# Editing an antibody Fv against a bacterial DUF520 family protein

The target, a DUF520 family protein (possibly one domain of it): MQGLDQSMAKQIAADIRANAPKAKPQIQGDLVRVTSASKDELQKVISLLRESDYDTPLQFVNYR

The starting Fv, with heavy and light chains each numbered sequentially: VH: EVQLVQSGAEVKKPGASVKVSCKASGFKSLISRYHWVRQRPGQGLEWIGWINQLTRRTMFDPKFQGKARITVDASISTAYLELSRLRSDDTAVYYCSRSNLAYWGQGTLVTVSS VL: AVVMTQTPLSLPVTLGQPASISCKSSQSLVDSNGVQAVNWFQQRPGQSPKRLIYLGSNRDSGVPDRFSGSGSGTDFTLKISRVEAEDLGVYYCWQDINKPGTFGQGTKLEIK

Predicted starting complex, target first:
Amino acid sequence: MQGLDQSMAKQIAADIRANAPKAKPQIQGDLVRVTSASKDELQKVISLLRESDYDTPLQFVNYR
Amino acid sequence: EVQLVQSGAEVKKPGASVKVSCKASGFKSLISRYHWVRQRPGQGLEWIGWINQLTRRTMFDPKFQGKARITVDASISTAYLELSRLRSDDTAVYYCSRSNLAYWGQGTLVTVSS
Amino acid sequence: AVVMTQTPLSLPVTLGQPASISCKSSQSLVDSNGVQAVNWFQQRPGQSPKRLIYLGSNRDSGVPDRFSGSGSGTDFTLKISRVEAEDLGVYYCWQDINKPGTFGQGTKLEIK
């Protein structure tokens, strides 16, 4: 099981901001938490992250 | 605008190798993979494998392991599919695709015949 | 390896009528986060494949709302509420929950 790499976390955050601007990525301990009021934006982020090679705990939160 | 442009058609003899290119433009993610997909005449889609341009990691369908090689040159945003020891049943259109198969190249016909 | 079985393999329809294509997998395509790892593709004659639906039920941009995806577990369905002439072609399901990803065999949508 691969843990979160700081350089990979920064790349993930940058890619999320570039591709899903209504989503907010945050590094919280050993996981990346992605929040958005838009369910469609969260689905786009999930689709993007399925193209990554990391095995990192992720949380997706749909709120305002 | 997002675009995938592949190299032109190839005609090869059995036993030869071929290298197909896929040039990407307009993509905003560095953690996106290049996928390769084959379609033999009159047949369905067969996933070959992917490469992650950032990590250079690859994955292949077992039937293409040892047959296919996928590489990337990030400086020119181009991925390559190389097929070795070609046989007549490798005759197919080869597609590249990105972003969880959301975007597709135009396809490259590879014909293997004596 | 995950096997994706599509039915039917050939689907004759009348224009304006609904069409439904089934895809069954040899194992669950729902991951631990509840994500449905199924995509649907359309390939018109002579063209590259085009993604219609991603992650089970999300329509890609520009895809008409007459296309919808549904299902869960091992059973997934692509529906076309009213078939139009431009919908002719072959439809594929694809999974990426367990690597390597795999396509179904295809369903050819034909008029009549």

Structures and outcomes alike were computed predictions, not measurements.

## CDR-H1 and the contacts around target Arg50 and Glu51

Step 1. The variant with threonine in place of heavy Ser29 was modelled as a poorer binder, and the starting design remained the running best. The serine had rested against target Asp15 and hydrogen-bonded to it. Threonine's extra methyl group may have crowded the spot, but the variant could not be placed reliably enough to tell.

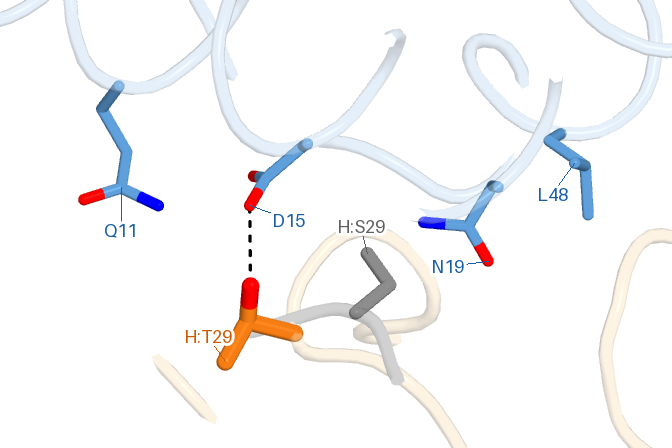
Threonine (new, orange) in place of heavy Ser29 (old, gray), with target Gln11, Asp15, Asn19 and Leu48 in blue. Each close-up shows one of several predicted models, with close polar atoms joined by dashes; a bond that most other predictions lack is treated as absent in the text.

Step 2. Isoleucine in place of heavy Ser99 was a predicted improvement and was carried forward. Both residues only grazed target Glu51. Elsewhere, heavy Arg33 lost a hydrogen bond to the backbone of target Ser52, and heavy Trp50 came off target Asp53. These contacts did not explain the gain.

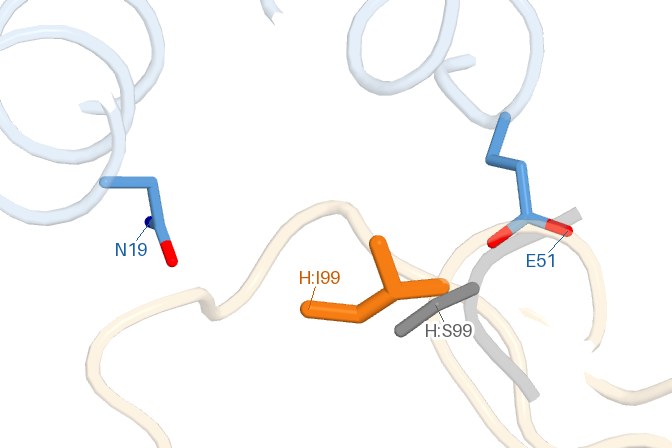
Isoleucine in place of heavy Ser99, with target Asn19 and Glu51.

Step 3. Leucine in place of heavy His35 was predicted to weaken binding and was not kept. Histidine had hydrogen-bonded to target Glu51, which leucine's nonpolar side chain could not do. Heavy Asn100 also lost its hydrogen bond to target Ser47 and its packing against Glu51, so the cost may have been shared among neighbours.

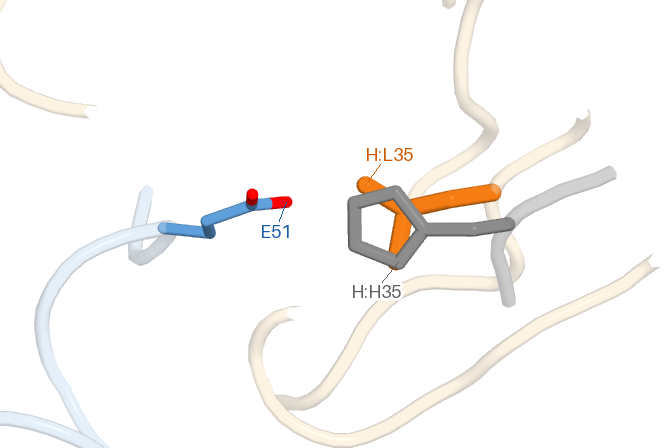
Leucine in place of heavy His35, with target Glu51.

Step 4. With glutamine in place of light Asp96, the Fv was modelled as a compromised binder, and the aspartate stayed. The residue's backbone still hydrogen-bonded to target Arg50, but the neutral amide could not keep the salt bridge. Heavy Arg57 also lost a salt bridge to target Asp53, making reduced charge pairing a likely cause.

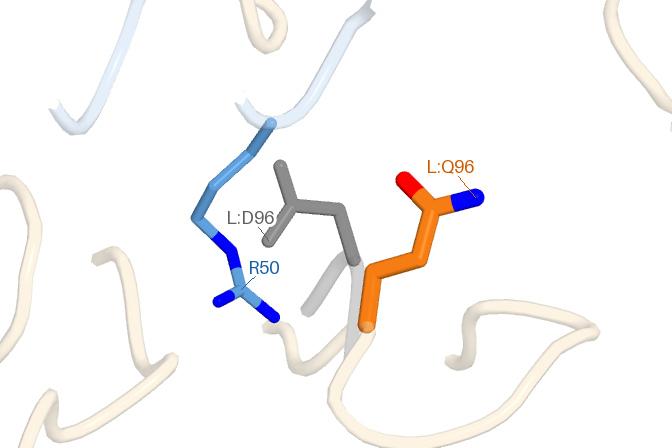
Glutamine in place of light Asp96, with target Arg50.

Step 5. Isoleucine in place of heavy Leu30, asparagine in place of heavy Ser32, lysine in place of heavy Arg33 and leucine in place of light Ala37 together brought a large predicted impairment. None was kept. Leu30 had contacted target Gln11 and Asp15, and Arg33 had hydrogen-bonded to target Glu51, while the other two hardly reached the target. No dependable structure emerged, and no single edit could be blamed.

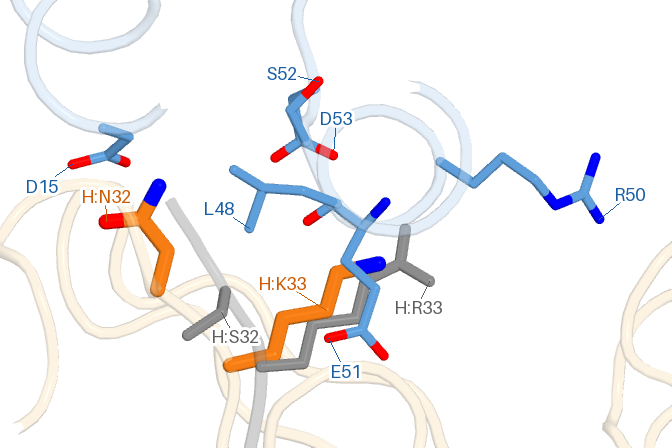
Lysine in place of heavy Arg33 and asparagine in place of heavy Ser32, overlaid on the earlier pose, with target Asp15, Leu48 and Arg50 to Asp53.

Step 6. Threonine in place of heavy Leu30 was predicted to leave binding about unchanged, so the leucine stayed. Packing against target Gln11 disappeared, but threonine kept the backbone hydrogen bond to target Asp15 and added one from its hydroxyl. The polar gain may have offset the lost packing.

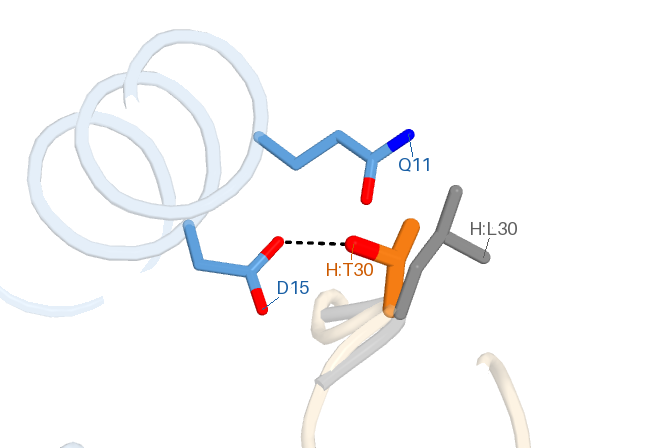
Threonine in place of heavy Leu30, with target Gln11 and Asp15.

Step 7. The variant with aspartate in place of heavy Ser32 was modelled as an improved binder and became the running best. Serine had only brushed target Glu51, whereas aspartate lay against it despite their shared negative charge. Heavy Arg33 gained a salt bridge to Glu51, and the backbone of heavy Lys28 gained a hydrogen bond to target Asn19. A better-seated loop may have outweighed the repulsion.

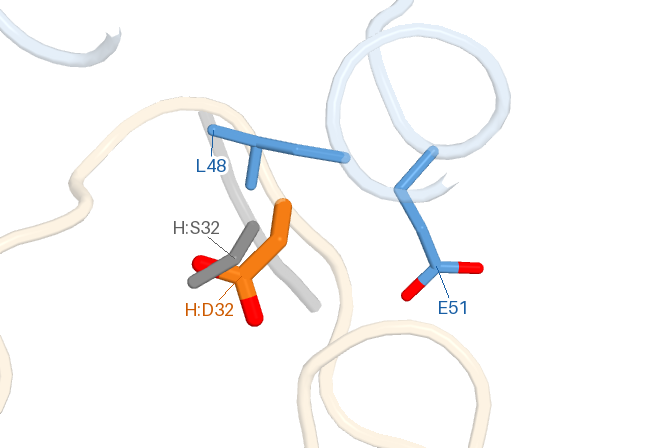
Aspartate in place of heavy Ser32, with target Leu48 and Glu51.

Step 8. Proline in place of heavy Arg33 was a predicted impairment and was dropped. Arginine had formed salt bridges with target Glu51 and Asp53 and a hydrogen bond to the Glu51 backbone. Proline, with neither charge nor hydrogen-bond donor, scarcely met Glu51. New contacts from heavy Ile31 to target Leu49 and Tyr54, and from heavy Asn52 to that tyrosine, apparently did not compensate.

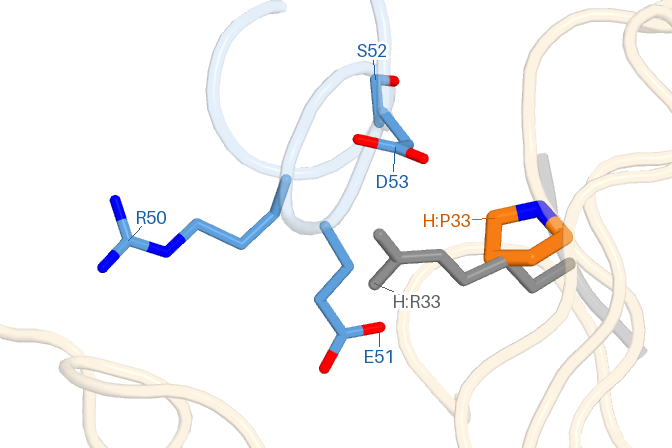
Proline in place of heavy Arg33, with target Arg50, Glu51, Ser52 and Asp53.

## CDR-H2 and the wider binding surface

Step 9. This variant carried lysine in place of heavy Asn52, tyrosine in place of heavy Leu54, arginine in place of light Tyr54 and aspartate in place of light Asn58. It was modelled as a far poorer binder and was discarded. The original heavy residues had contacted target Glu51, Asp53 and Met8, and the light ones target Gln43, Lys44 and Ser47. Both patches changed at once and the variant's placement was uncertain, leaving the cause unresolved.

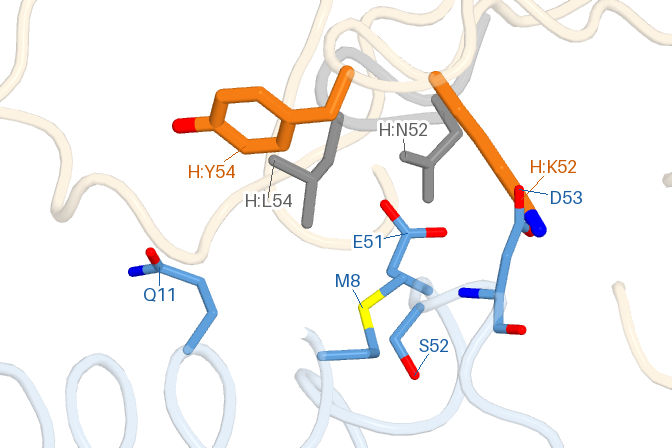
Lysine in place of heavy Asn52 and tyrosine in place of heavy Leu54, overlaid on the earlier pose, with target Met8, Gln11 and Glu51 to Asp53.

Step 10. With glutamine in place of heavy Asn52, the Fv was modelled as roughly equivalent to the running best, which stood. The longer amide still hydrogen-bonded to the backbone of target Glu51 and lay against target Asp53, which probably explained the tolerance. Heavy Arg33 lost its salt bridge to Glu51 at no evident cost.

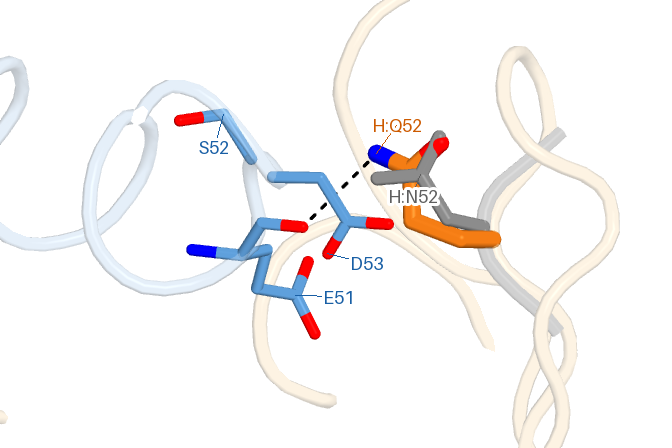
Glutamine in place of heavy Asn52, with target Glu51, Ser52 and Asp53.

Step 11. On the heavy chain, alanine in place of Ile31, serine in place of Arg33, leucine in place of Arg57 and arginine in place of Asn100 amounted to a large predicted impairment. All were dropped. The edits replaced side chains that had packed against target Ile12, Leu48 and Asp53 or hydrogen-bonded to target Ser47 and Glu51. Any of these might have mattered, but no trustworthy structure showed what survived.

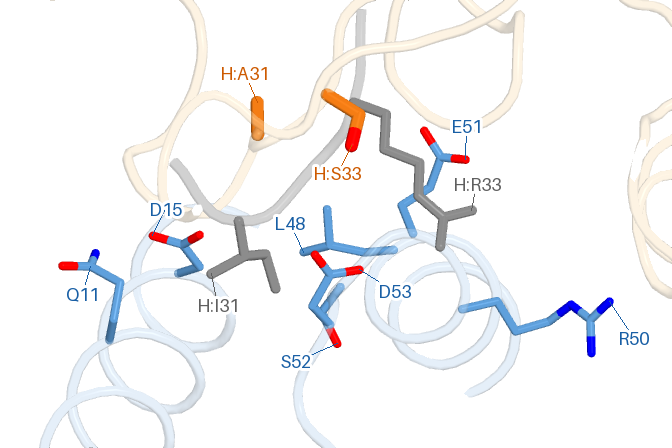
Alanine in place of heavy Ile31 and serine in place of heavy Arg33, overlaid on the earlier pose, with target Gln11, Asp15, Leu48 and Arg50 to Asp53.

Step 12. Proline in place of heavy Leu30, lysine in place of heavy Asn52, aspartate in place of heavy Asn100 and tryptophan in place of light Tyr54 were together predicted to weaken binding greatly, and were not kept. The new contacts could not be established. Proline lacks a backbone NH and may have broken the hydrogen bond from Leu30 to target Asp15. The lysine had also appeared in step 9, but neither step isolated it.

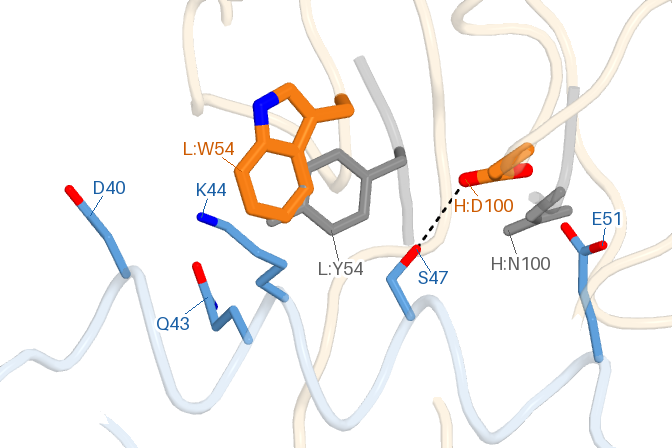
Tryptophan in place of light Tyr54 and aspartate in place of heavy Asn100, with target Asp40, Gln43, Lys44, Ser47 and Glu51.

## CDR-L2, CDR-H1 and CDR-H3 against the target helices

Step 13. The variant with serine in place of light Leu55 was modelled as a severely compromised binder and was set aside. Leucine had covered target Ile46 and Ser47, whereas the small, polar serine only skimmed the helix. Light Tyr54 also lost its packing against target Gln43. This patch appeared to need nonpolar bulk.

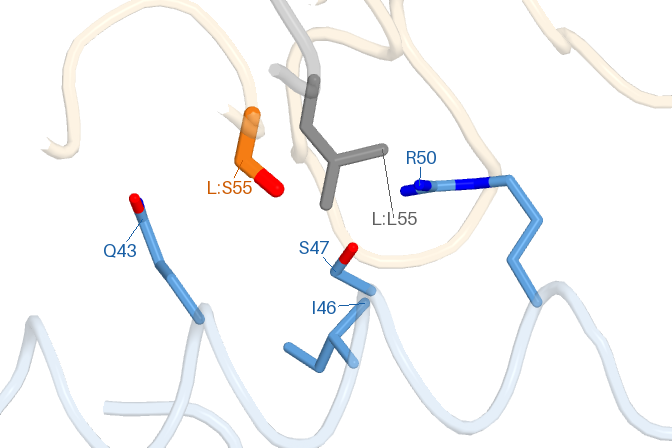
Serine in place of light Leu55, with target Gln43, Ile46, Ser47 and Arg50.

Step 14. Arginine in place of heavy Ser29 brought a large predicted impairment, and the serine stayed. Its hydrogen bond to target Asp15 vanished, and arginine formed no salt bridge there despite the opposite charges. Heavy Ile31 also lost its packing against target Asp15 and Leu48. Together with step 1, this suggested room for only a small side chain.

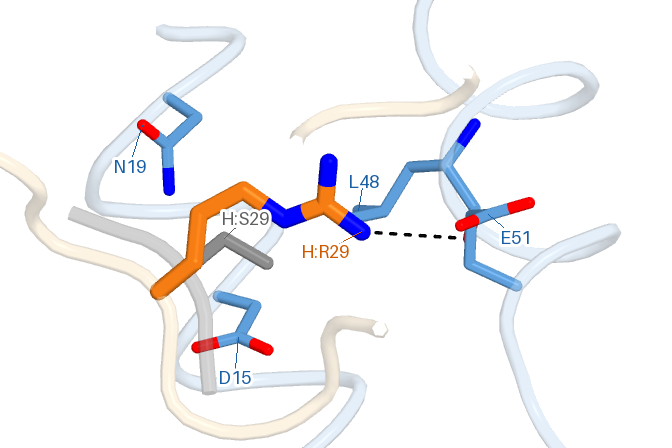
Arginine in place of heavy Ser29, with target Asp15, Asn19, Leu48 and Glu51.

Step 15. Phenylalanine in place of heavy Ile31 was predicted to weaken binding sharply and was dropped. The ring still met target Ile12, Asp15, Leu48 and Ser52, and reached Leu49. However, the contact with target Gln11 and the backbone hydrogen bond to Asp15 were lost, as was the bond from heavy Lys28 to target Asn19. The extra bulk may have levered the loop's backbone away from the helix.

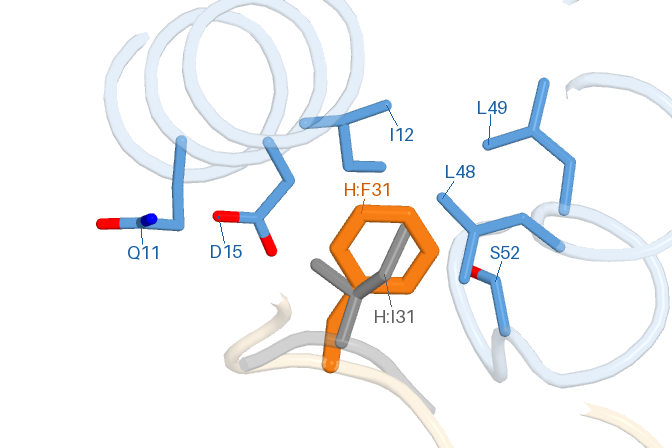
Phenylalanine in place of heavy Ile31, with target Gln11, Ile12, Asp15, Leu48, Leu49 and Ser52.

Step 16. With glutamate in place of heavy Asp32, the Fv was modelled as a much poorer binder, so the aspartate stayed. Glutamate escaped the close like-charge approach to target Glu51 but also gave up the packing there. Heavy Lys28 lost its bond to target Asn19, and heavy Ile31 came off target Gln11. Since both acids carry the same charge, length and fit probably made the difference.

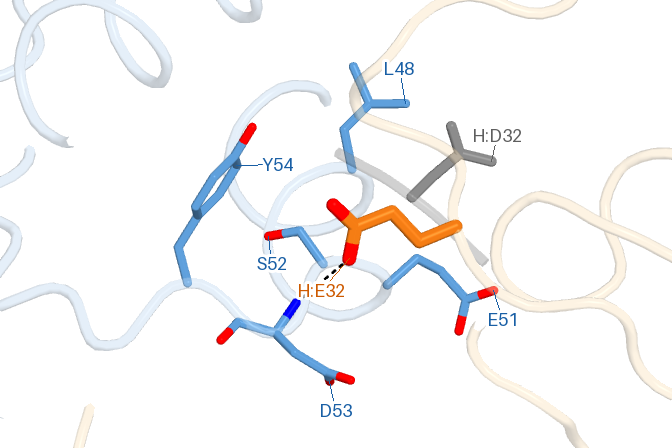
Glutamate in place of heavy Asp32, with target Leu48 and Glu51 to Tyr54.

Step 17. Histidine in place of heavy Leu30, leucine in place of heavy His35, glutamate in place of heavy Ala102 and leucine in place of light Pro100 together gave a predicted improvement. All were carried forward. His30 kept the contacts with target Gln11 and Asp15 and added a side-chain hydrogen bond to Asp15. Leu35 gave up the hydrogen bond to target Glu51, and the other two positions had no steady target contact before or after.

Elsewhere, heavy Ser29 and Asp32 settled against target Leu48, while heavy Arg33 lost its salt bridges and light Asp96 its backbone hydrogen bond to target Arg50. No single edit could take the credit. Leu35 alone had been unfavourable in step 3, so its cost was either outweighed here or altered by its new surroundings.

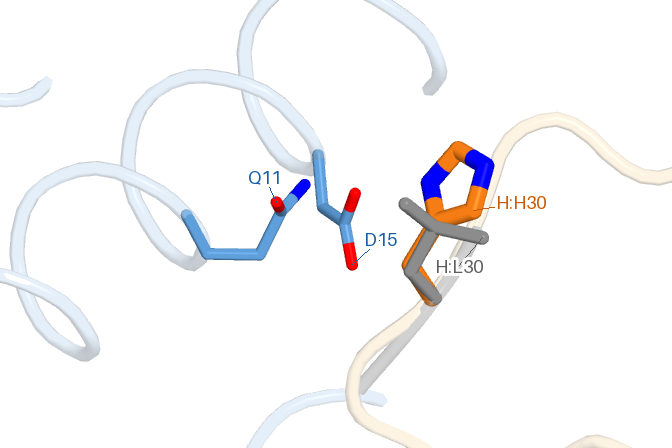
Histidine in place of heavy Leu30, with target Gln11 and Asp15.

Step 18. Valine in place of heavy Ile99 was predicted to leave binding essentially unchanged, and the isoleucine stayed. Its backbone had by then formed a hydrogen bond to target Glu51, whereas valine made only glancing contact. Alongside step 2, this suggested that a branched, nonpolar side chain mattered more than that bond, perhaps by supporting the loop.

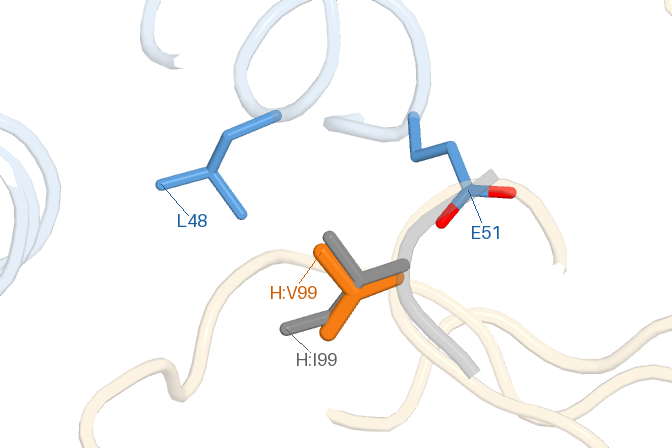
Valine in place of heavy Ile99, with target Leu48 and Glu51.

## The whole interface

The overall best was the design from step 17: VH: EVQLVQSGAEVKKPGASVKVSCKASGFKSHIDRYLWVRQRPGQGLEWIGWINQLTRRTMFDPKFQGKARITVDASISTAYLELSRLRSDDTAVYYCSRINLEYWGQGTLVTVSS VL: AVVMTQTPLSLPVTLGQPASISCKSSQSLVDSNGVQAVNWFQQRPGQSPKRLIYLGSNRDSGVPDRFSGSGSGTDFTLKISRVEAEDLGVYYCWQDINKLGTFGQGTKLEIK

It carried heavy His30, Asp32, Leu35, Ile99 and Glu102, plus light Leu100. It was predicted to bind far better than the starting design, with moderate confidence in the modelled interface.

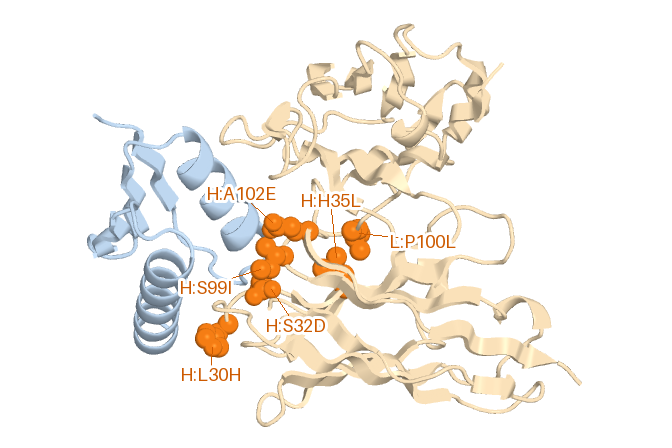
The final complex, with the target pale blue, the binder pale orange and the side chains that differ from the start as orange spheres.

The predictions favoured a closely fitted CDR-H1 against target Gln11, Ile12, Asp15 and Leu48. That meant a small serine at heavy 29, isoleucine at heavy 31 and a short aspartate at heavy 32. Heavy 30 accepted leucine, threonine or, in combination, histidine, each keeping the backbone hydrogen bond to Asp15.

Around target Glu51 and Asp53, they favoured hydrogen-bond donors: arginine at heavy 33, even without its salt bridges, and either amide at heavy 52. A branched, nonpolar residue suited heavy 99, beside heavy Asn100 and its hydrogen bond to target Ser47. On the light chain, they favoured Leu55 over target Ile46 and Ser47, and the negative charge of Asp96 opposite target Arg50.

They argued against enlarging heavy Ser29, Ile31 or Asp32, putting proline at heavy 33, introducing heavy Leu35 alone, making light 55 small and polar, or neutralising light Asp96.